Q: The target is the acyl-CoA thioester hydrolase YbgC from Shigella flexneri: MNTTLFRWPVRVYYEDTDAGGVVYHASYVAFYERARTEMLRHHHFSQQALMAERVAFVVRKMTVEYYAPARLDDMLEIQTEITSMRGTSLVFTQRIVNAENTLLNEAEVLVVCVDPLKMKPRALPKSIVAEFKQ

The starting binder is an antibody Fv: VH: QVELVQSGAEVKKPGESLKISCKGSGYNLIFSFFGWVRQAPGKGLEWMGEITYKSSKTEYSPSFQGQVTISADKSISTAYLQWSSLKASDTAMYYCARTPLWVNGFLYWGQGTLVTVSS VL: DIALTQPASVSGSPGQSITISCTGTSSDFDDYIYMSWYQQHPGKAPKLMIYEVSERPSGVSNRFSGSKSGNTASLTISGLQAEDEADYYCSSWFMSYSIAVFGGGTKLTVL

Predicted structure:
């Protein structure tokens, strides 16, 4: 099993689209967030458990490239990997493909580890680094 | 309360093998790192290596790579430090220490195991 | 090649503040966000006093504080007391190499 690439399915619903039946640009950001959340959960790092231990992740910067539209009722695959780790931050590289494996969207997401009580950066837990470092 | 209980003191001769243990108890050990720290008589602390409890992934100090083996038995919550052939220079106090998931430091320490290697 | 250097000894009088330095050889300053400090009394296991540069574990007196600047970390003990006499070790985990290193230790004498 490849533990560095995570795949998450998303069906496009009416709520995700604009009046023309294409996915609204902000909806892709939500799809990416769900995929990151489920990647961490798959590795036993639920957001609730992390928060209880004073660990939270906040998006600092996100770059999104829109190549082709996703449409109502499409079955999408959100692909997620961690491509960089620093002392307090992670970079997720994410892509969205359709059922034909056509690249529709990609993103680079800079995430900072914070202490949610103080809302200040903190060092990545060594256990998270160990889990995702190849 | 988290406890780390180490095996008792050892008196050995050069060339003998040895395996010492560190049994962990308390909450949520599965994501802990268990580290081994050496302190020769009158000397400072030396990090020897560590093991991720969940995955059994090990990391070694370059100074100890190939000199010792670190392992764990999850069924009894125990980490081990092992020599295949002891030297007199292995005489030291050996501590196990735990880095829990959310604290990036050795928060919990065992009581130490004194190993004496002499002819 | 990766090392943490501490002074061999420091001393102070009761009630004073003292600072112990710890300087690393690594040029990756992110490595030093994992800086920790340990107190060791004779015959006892070390005790974690500071982790992640400046965080105190539960039960550690606020007389102990930590900071860093570049590749140098500092442990400051204010209101020095006789029971503070011990050996003090800095340590950091070096993410780039996946190893931890201890400094050589500093003996604190309270005069």
């Amino acid at each position: 099993m490849n533990t560095t690439l995570f795949r998450w399915p998303v069906r496009v619903y009416y709520e995700d689209t604009d009046a023309g039946g294409v996915v609204y640009h902000a909806s892709y950001v939500a799809f990416y967030e769900r995929a990151r959340t489920e990647m961490l959960r798959h590795h036993h790092f639920s957001q609730q458990a992390l928060m209880a231990e004073r660990v939270a992740f906040v998006v600092r910067k996100m770059t999104v490239e829109y190549y082709a539209p996703a449409r109502l009722d499409d079955m999408l695959e959100i692909q997620t990997e961690i491509t960089s780790m620093r002392g307090t931050s992670l970079v997720f590289t994410q892509r969205i493909v359709n059922a034909e494996n056509t690249l529709l969207n990609e993103a680079e997401v800079l995430v900072v580890c914070v202490d949610p009580l103080k809302m200040k950066p903190r060092a990545l837990p060594k256990s998270i680094v160990a889990e995702f470092k190849q | 309360q988290v406890e780390l209980v180490q095996s008792g003191a050892e008196v050995k001769k050069p060339g003998e093998s040895l395996k010492i243990s560190c049994k962990g108890s308390g909450y949520n050990l599965i994501f802990s790192f268990f580290g081994w720290v050496r302190q020769a008589p009158g000397k400072g602390l030396e990090w020897m290596g560590e093991i991720t409890y969940k995955s059994s992934k090990t990391e070694y100090s370059p100074s100890f790579q190939g000199q010792v083996t670190i392992s764990a038995d999850k069924s009894i919550s125990t980490a081990y430090l092992q020599w295949s052939s002891l030297k007199a220079s292995d005489t030291a106090m050996y501590y196990c220490a735990r880095t829990p998931l959310w604290v990036n430091g050795f928060l919990y320490w065992g009581q130490g195991t004194l190993v004496t290697v002499s002819s | 090649d990766i090392a943490l250097t501490q002074p061999a000894s420091v001393s102070g009088s009761p009630g004073q503040s003292i600072t112990i330095s710890c300087t690393g050889t690594s040029s990756d300053f992110d490595d030093y966000i994992y800086m920790s400090w340990y107190q060791q009394h004779p015959g006892k296991a070390p005790k974690l006093m500071i982790y992640e540069v400046s965080e105190r574990p539960s039960g550690v007196s606020n007389r102990f504080s930590g900071s860093k600047s570049g590749n140098t970390a500092s442990l400051t003990i204010s209101g020095l007391q006789a029971e503070d006499e011990a050996d003090y070790y800095c340590s950091s985990w070096f993410m780039s190499y996946s190893i931890a290193v201890f400094g050589g230790g500093t003996k604190l004498t309270v005069l």

Where do they meet?

A: The site includes the target's stretch from Arg122 to Lys133, largely a loop running into a helix, plus patches around His44 and Arg86. Numbering is sequential along each chain. H: and L: mark the binder's heavy and light chains, and target residues have no prefix. All structures and binding effects here are computed predictions, not measurements.

Q: What does the first step, L:tyrosine 34 to isoleucine in CDR-L1, do?

A: Predicted affinity falls steeply. The tyrosine rests against Ala123 and Lys126 and hydrogen-bonds to the Leu124 backbone. Isoleucine has neither ring nor hydroxyl, which may explain the loss, but its complex cannot be modelled reliably. The starting design remains the current lead.

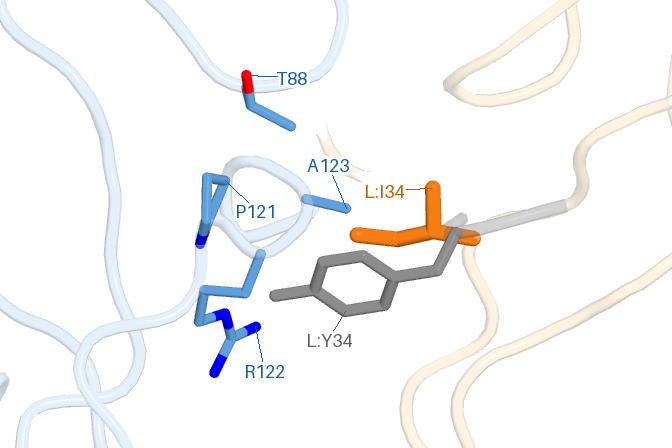
L:tyrosine 34 (gray) to isoleucine (orange), with the old binder laid onto the new pose near target Thr88, Pro121, Arg122 and Ala123 (blue). These views use one predicted model apiece and draw its polar contacts as dashes; the description keeps to bonds found in a majority of the models.

Q: And H:tryptophan 102 to glycine, in CDR-H3?

A: It ranks far better and becomes the current lead. Tryptophan lies against Glu53 while its backbone hydrogen-bonds to Arg122. Glycine keeps only the backbone bond. Losing a contact does not explain the gain, but perhaps the bulky ring crowds the interface, or glycine lets the loop settle more comfortably.

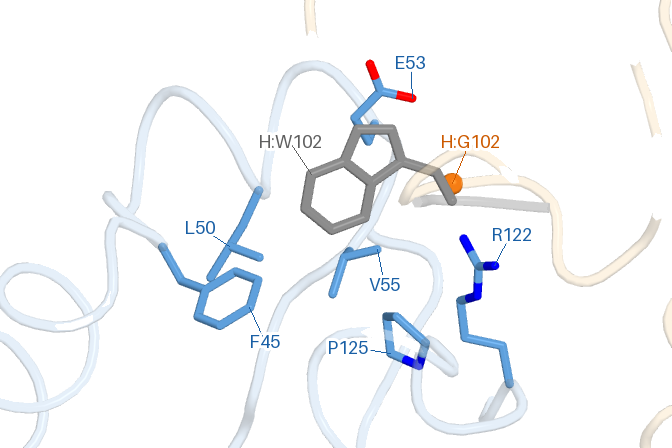
H:tryptophan 102 to glycine, among target Phe45, Leu50, Glu53, Arg122 and Pro125.

Q: What about L:alanine 100 to glutamate, in CDR-L3?

A: The ranking hardly moves, so alanine stays. It has no lasting target contact, whereas glutamate forms a salt bridge with Lys126. That lysine already has a partner in H:Glu50, so another acid may add little. Among other shifts, L:Ser98 loses its hydrogen bond to Lys133.

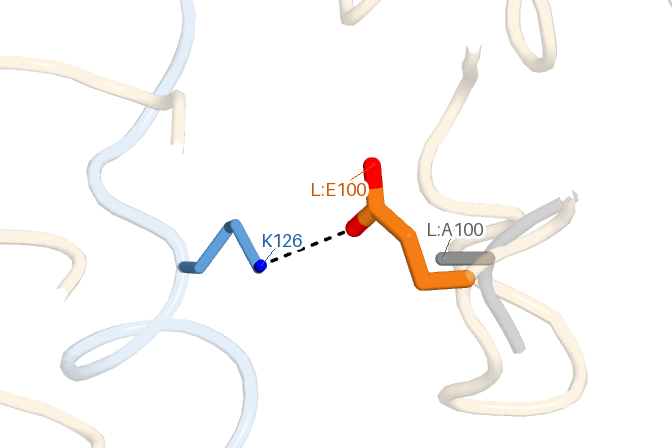
L:alanine 100 to glutamate, beside target Lys126.

Q: How does H:lysine 54 to asparagine, in CDR-H2, fare?

A: Predicted affinity holds level, and the mutation is not kept. Both side chains touch His44, but asparagine trades the salt bridge with Glu131 for a hydrogen bond to the His43 backbone. The salt bridge appears dispensable.

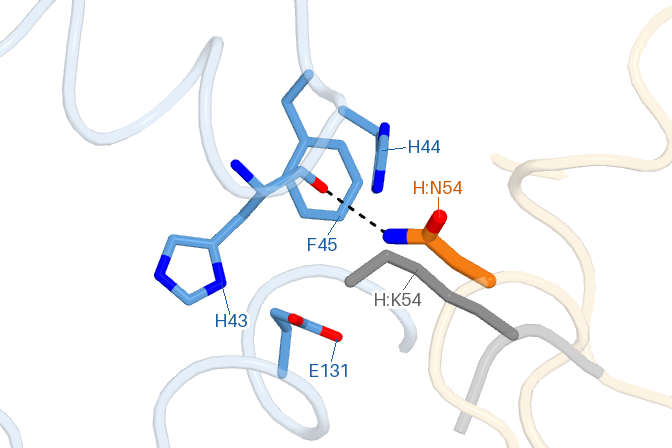
H:lysine 54 to asparagine, with target His43, His44, Phe45 and Glu131.

Q: What comes of H:phenylalanine 31 to histidine, in CDR-H1?

A: Predicted affinity rises slightly, making this the current lead. Histidine preserves the phenylalanine's packing against His44 and Phe45 and adds a hydrogen bond to the His44 backbone. A polar residue may suit this spot, where the target's main chain is within reach.

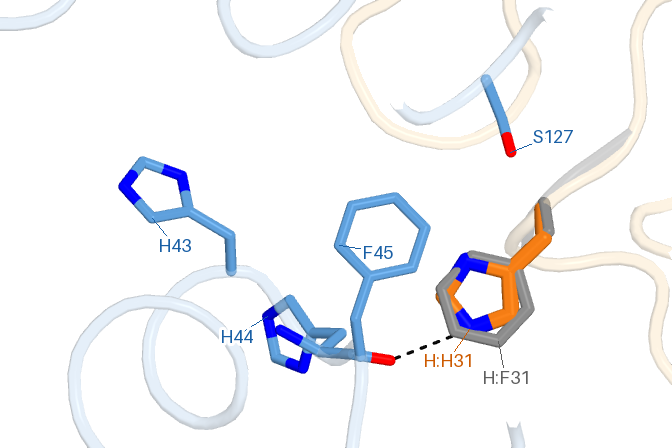
H:phenylalanine 31 to histidine, near target His43, His44, Phe45 and Ser127.

Q: And at the same position, H:histidine 31 to serine?

A: It ranks about the same, and histidine is retained. Serine gives up His44, still touches Phe45, and bonds through its backbone to Ser127. Elsewhere H:Tyr27 gains a hydrogen bond to Glu53, while H:Lys54 loses its salt bridge. A ring seems unnecessary here when a small polar residue can find other contacts.

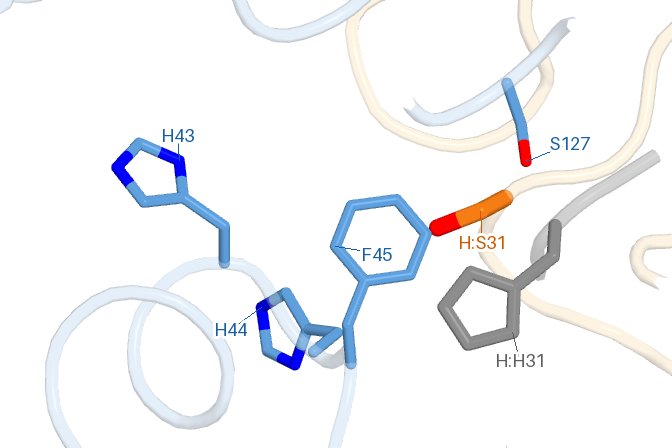
H:histidine 31 to serine, near target His43, His44, Phe45 and Ser127.

Q: What does L:isoleucine 33 to tyrosine do in CDR-L1?

A: Predicted affinity is essentially unchanged, as is the current lead. Isoleucine sits against Gly87 and Ala123, and tyrosine against Gly87 and Thr88. The larger side chain seems to exchange one patch of surface for another of similar worth.

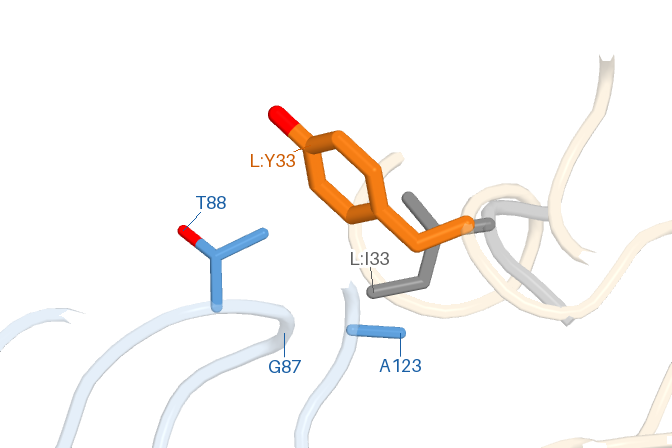
L:isoleucine 33 to tyrosine, alongside target Gly87, Thr88 and Ala123.

Q: How about H:asparagine 104 to tryptophan, in CDR-H3?

A: That step ranks far worse and is dropped. Asparagine hydrogen-bonds to the backbone at Leu124 and Lys126 and leans on Pro125. Tryptophan keeps the Leu124 bond and covers Pro125, Lys126 and Val129, but loses the Lys126 bond. L:Tyr34 also loses its bond to Leu124, and L:Ile33 leaves Ala123. The big ring probably disrupts a close polar fit that extra packing cannot replace.

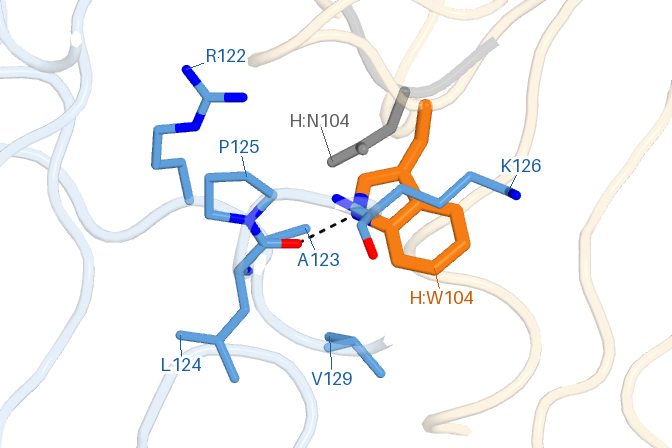
H:asparagine 104 to tryptophan, with target Arg122 through Lys126 and Val129.

Q: What follows from H:phenylalanine 33 to glutamine, in CDR-H1?

A: The design ranks level with the current lead, which stands. Phenylalanine covers Lys126, Ser127 and Ala130 on the helix, and glutamine keeps all but Ala130. Other contacts shift in both directions, and the ring does not appear essential.

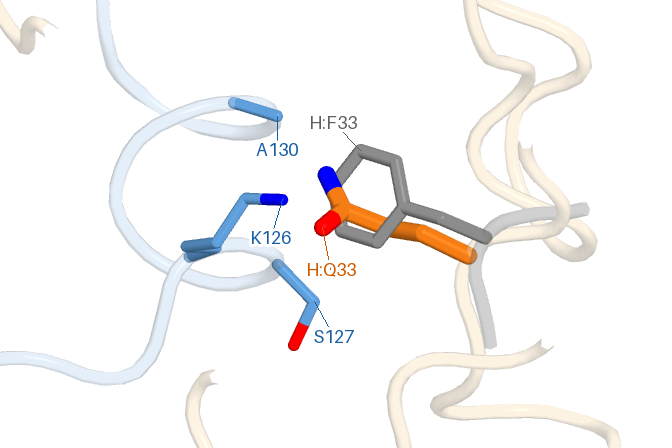
H:phenylalanine 33 to glutamine, facing target Lys126, Ser127 and Ala130.

Q: And H:phenylalanine 33 to tryptophan?

A: Predicted affinity again barely changes, so phenylalanine remains. Tryptophan covers the same residues and adds a hydrogen bond to the Lys126 backbone, without evident benefit. This position seems to accept quite different side chains that reach the helix.

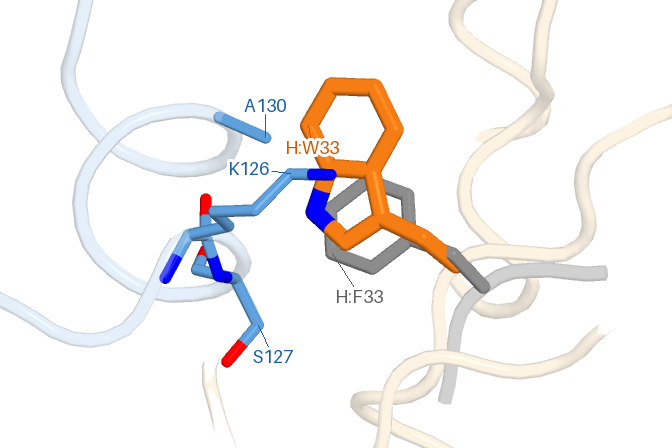
H:phenylalanine 33 to tryptophan, facing target Lys126, Ser127 and Ala130.

Q: Where does L:tryptophan 93 to tyrosine, in CDR-L3, rank?

A: About even, and it is not carried forward. Tryptophan contacts Lys126 and Val129, while the smaller ring reaches only Lys126. The loop also loses hydrogen bonds to Lys133, but L:Asp28 gains a salt bridge with Arg86 and L:Asp30 a bond to the Gly87 backbone, which may compensate.

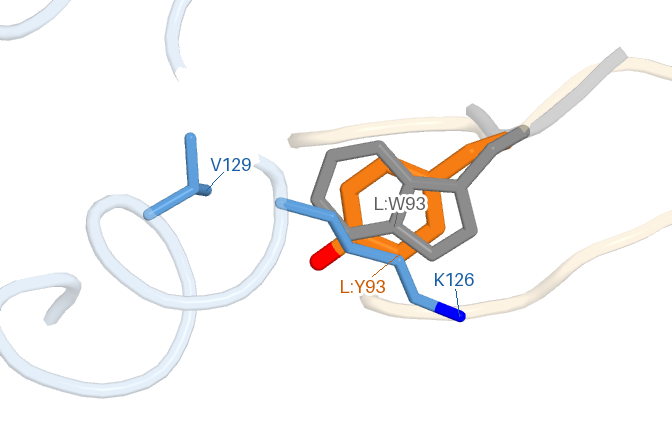
L:tryptophan 93 to tyrosine, next to target Lys126 and Val129.

Q: In the same loop, what about L:methionine 95 to threonine?

A: Predicted affinity falls, and methionine is kept. Its long, flexible side chain lies across Met85, Arg86 and Val129, and its backbone bonds to Lys133. Threonine merely grazes Lys133, and neighboring L:Ser96 loses its backbone bond to that lysine. Threonine is probably too short to span the target's strand and helix.

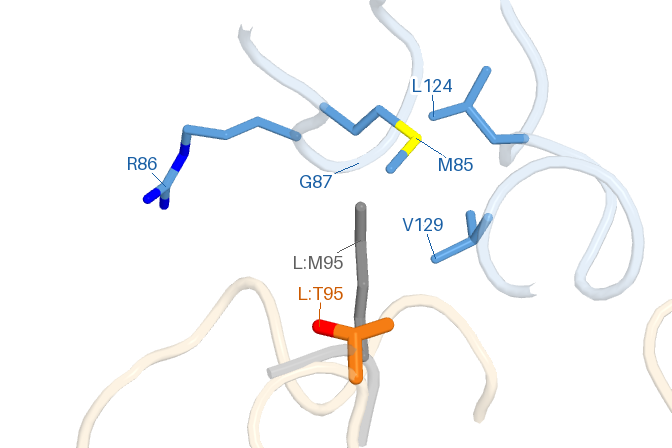
L:methionine 95 to threonine, among target Met85, Arg86, Gly87, Leu124 and Val129.

Q: What happens with H:glutamate 50 to tyrosine, in CDR-H2?

A: It ranks worse, leaving the current lead in place. Glutamate forms a salt bridge with Lys126, whereas the neutral tyrosine rests on Ala130. Losing the lysine's charge partner is the likely cost, and new hydrogen bonds from H:Ser55 and H:Lys57 to Glu131 do not make up for it.

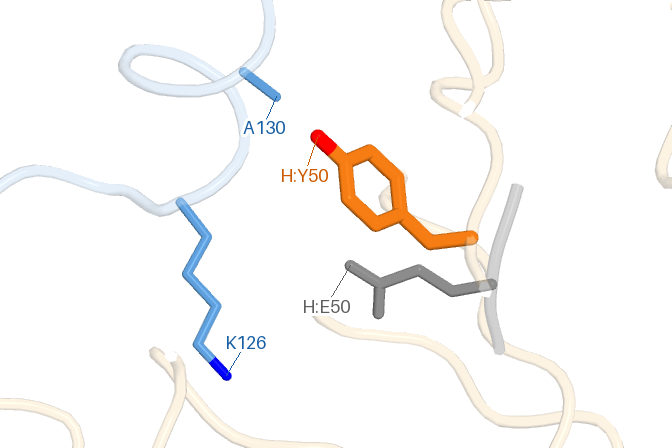
H:glutamate 50 to tyrosine, with target Lys126 and Ala130.

Q: And nearby, H:threonine 52 to phenylalanine?

A: Predicted affinity rises, and this becomes the current lead. Threonine makes no consistent contact, but phenylalanine reaches Ser127 and Ala130, and H:Lys54 now also packs against Glu131. The small serine and alanine side chains plausibly leave room for a ring to lie on the helix.

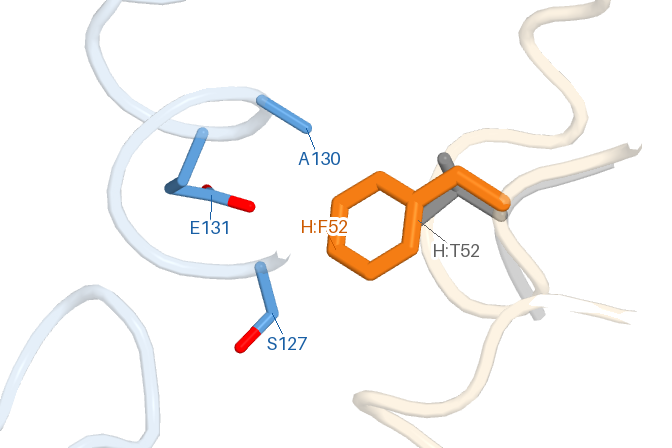
H:threonine 52 to phenylalanine, beside target Ser127, Ala130 and Glu131.

Q: What does H:lysine 54 to threonine do?

A: The ranking is much the same, so lysine stays. Lysine touches His44 and pairs with Glu131, while threonine only brushes Glu131. As with asparagine, removing this charge seems to cost little.

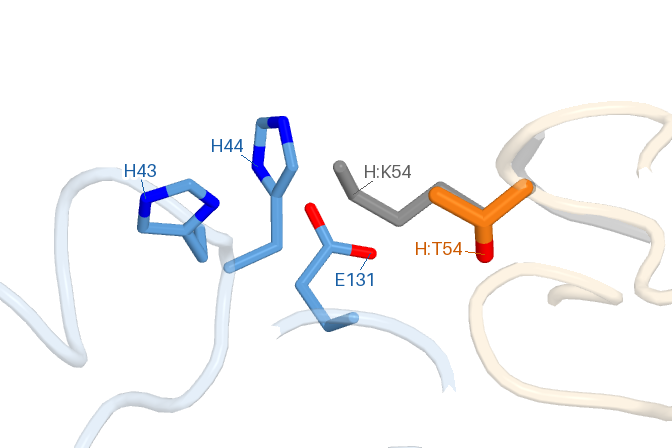
H:lysine 54 to threonine, near target His43, His44 and Glu131.

Q: Which design ranks best overall?

A: The one combining H:tryptophan 102 to glycine, H:phenylalanine 31 to histidine and H:threonine 52 to phenylalanine. It ranks far better than the start, and its interface is predicted with confidence. Its sequence is: VH: QVELVQSGAEVKKPGESLKISCKGSGYNLIHSFFGWVRQAPGKGLEWMGEIFYKSSKTEYSPSFQGQVTISADKSISTAYLQWSSLKASDTAMYYCARTPLGVNGFLYWGQGTLVTVSS VL: DIALTQPASVSGSPGQSITISCTGTSSDFDDYIYMSWYQQHPGKAPKLMIYEVSERPSGVSNRFSGSKSGNTASLTISGLQAEDEADYYCSSWFMSYSIAVFGGGTKLTVL

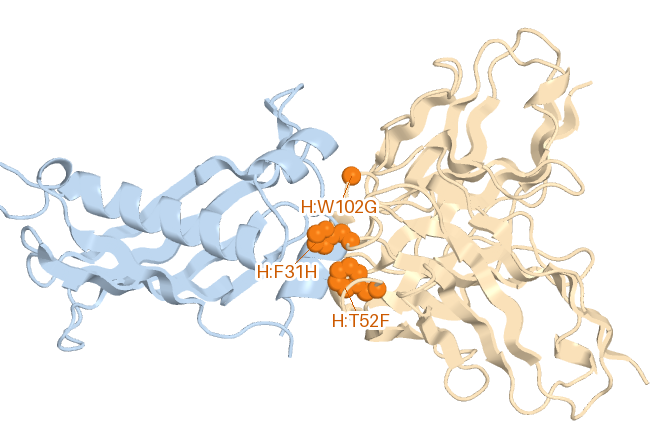
The whole final complex, with the target pale blue, the binder pale orange and the side chains that differ from the start as orange spheres.

Q: So what does this target want from a binder?

A: The predictions favor hydrogen bonds to the target backbone around Leu124 and Lys126, supplied by the compact amide of H:Asn104 and the hydroxyl of L:Tyr34. They also favor an acid at H:50 to pair with Lys126, and a long hydrophobic side chain at L:95 reaching Met85 and Val129. Glycine is strongly preferred over tryptophan at H:102, an aromatic ring helps at H:52, and a polar residue has a slight edge at H:31.

They disfavor tryptophan's bulk at H:102 and H:104, short branched replacements at L:34 and L:95, and trading the H:50 acid for a ring. H:33, H:54, L:33, L:93 and L:100 tolerate the mutations tried, and an added salt bridge or hydrogen bond there does not by itself raise predicted affinity.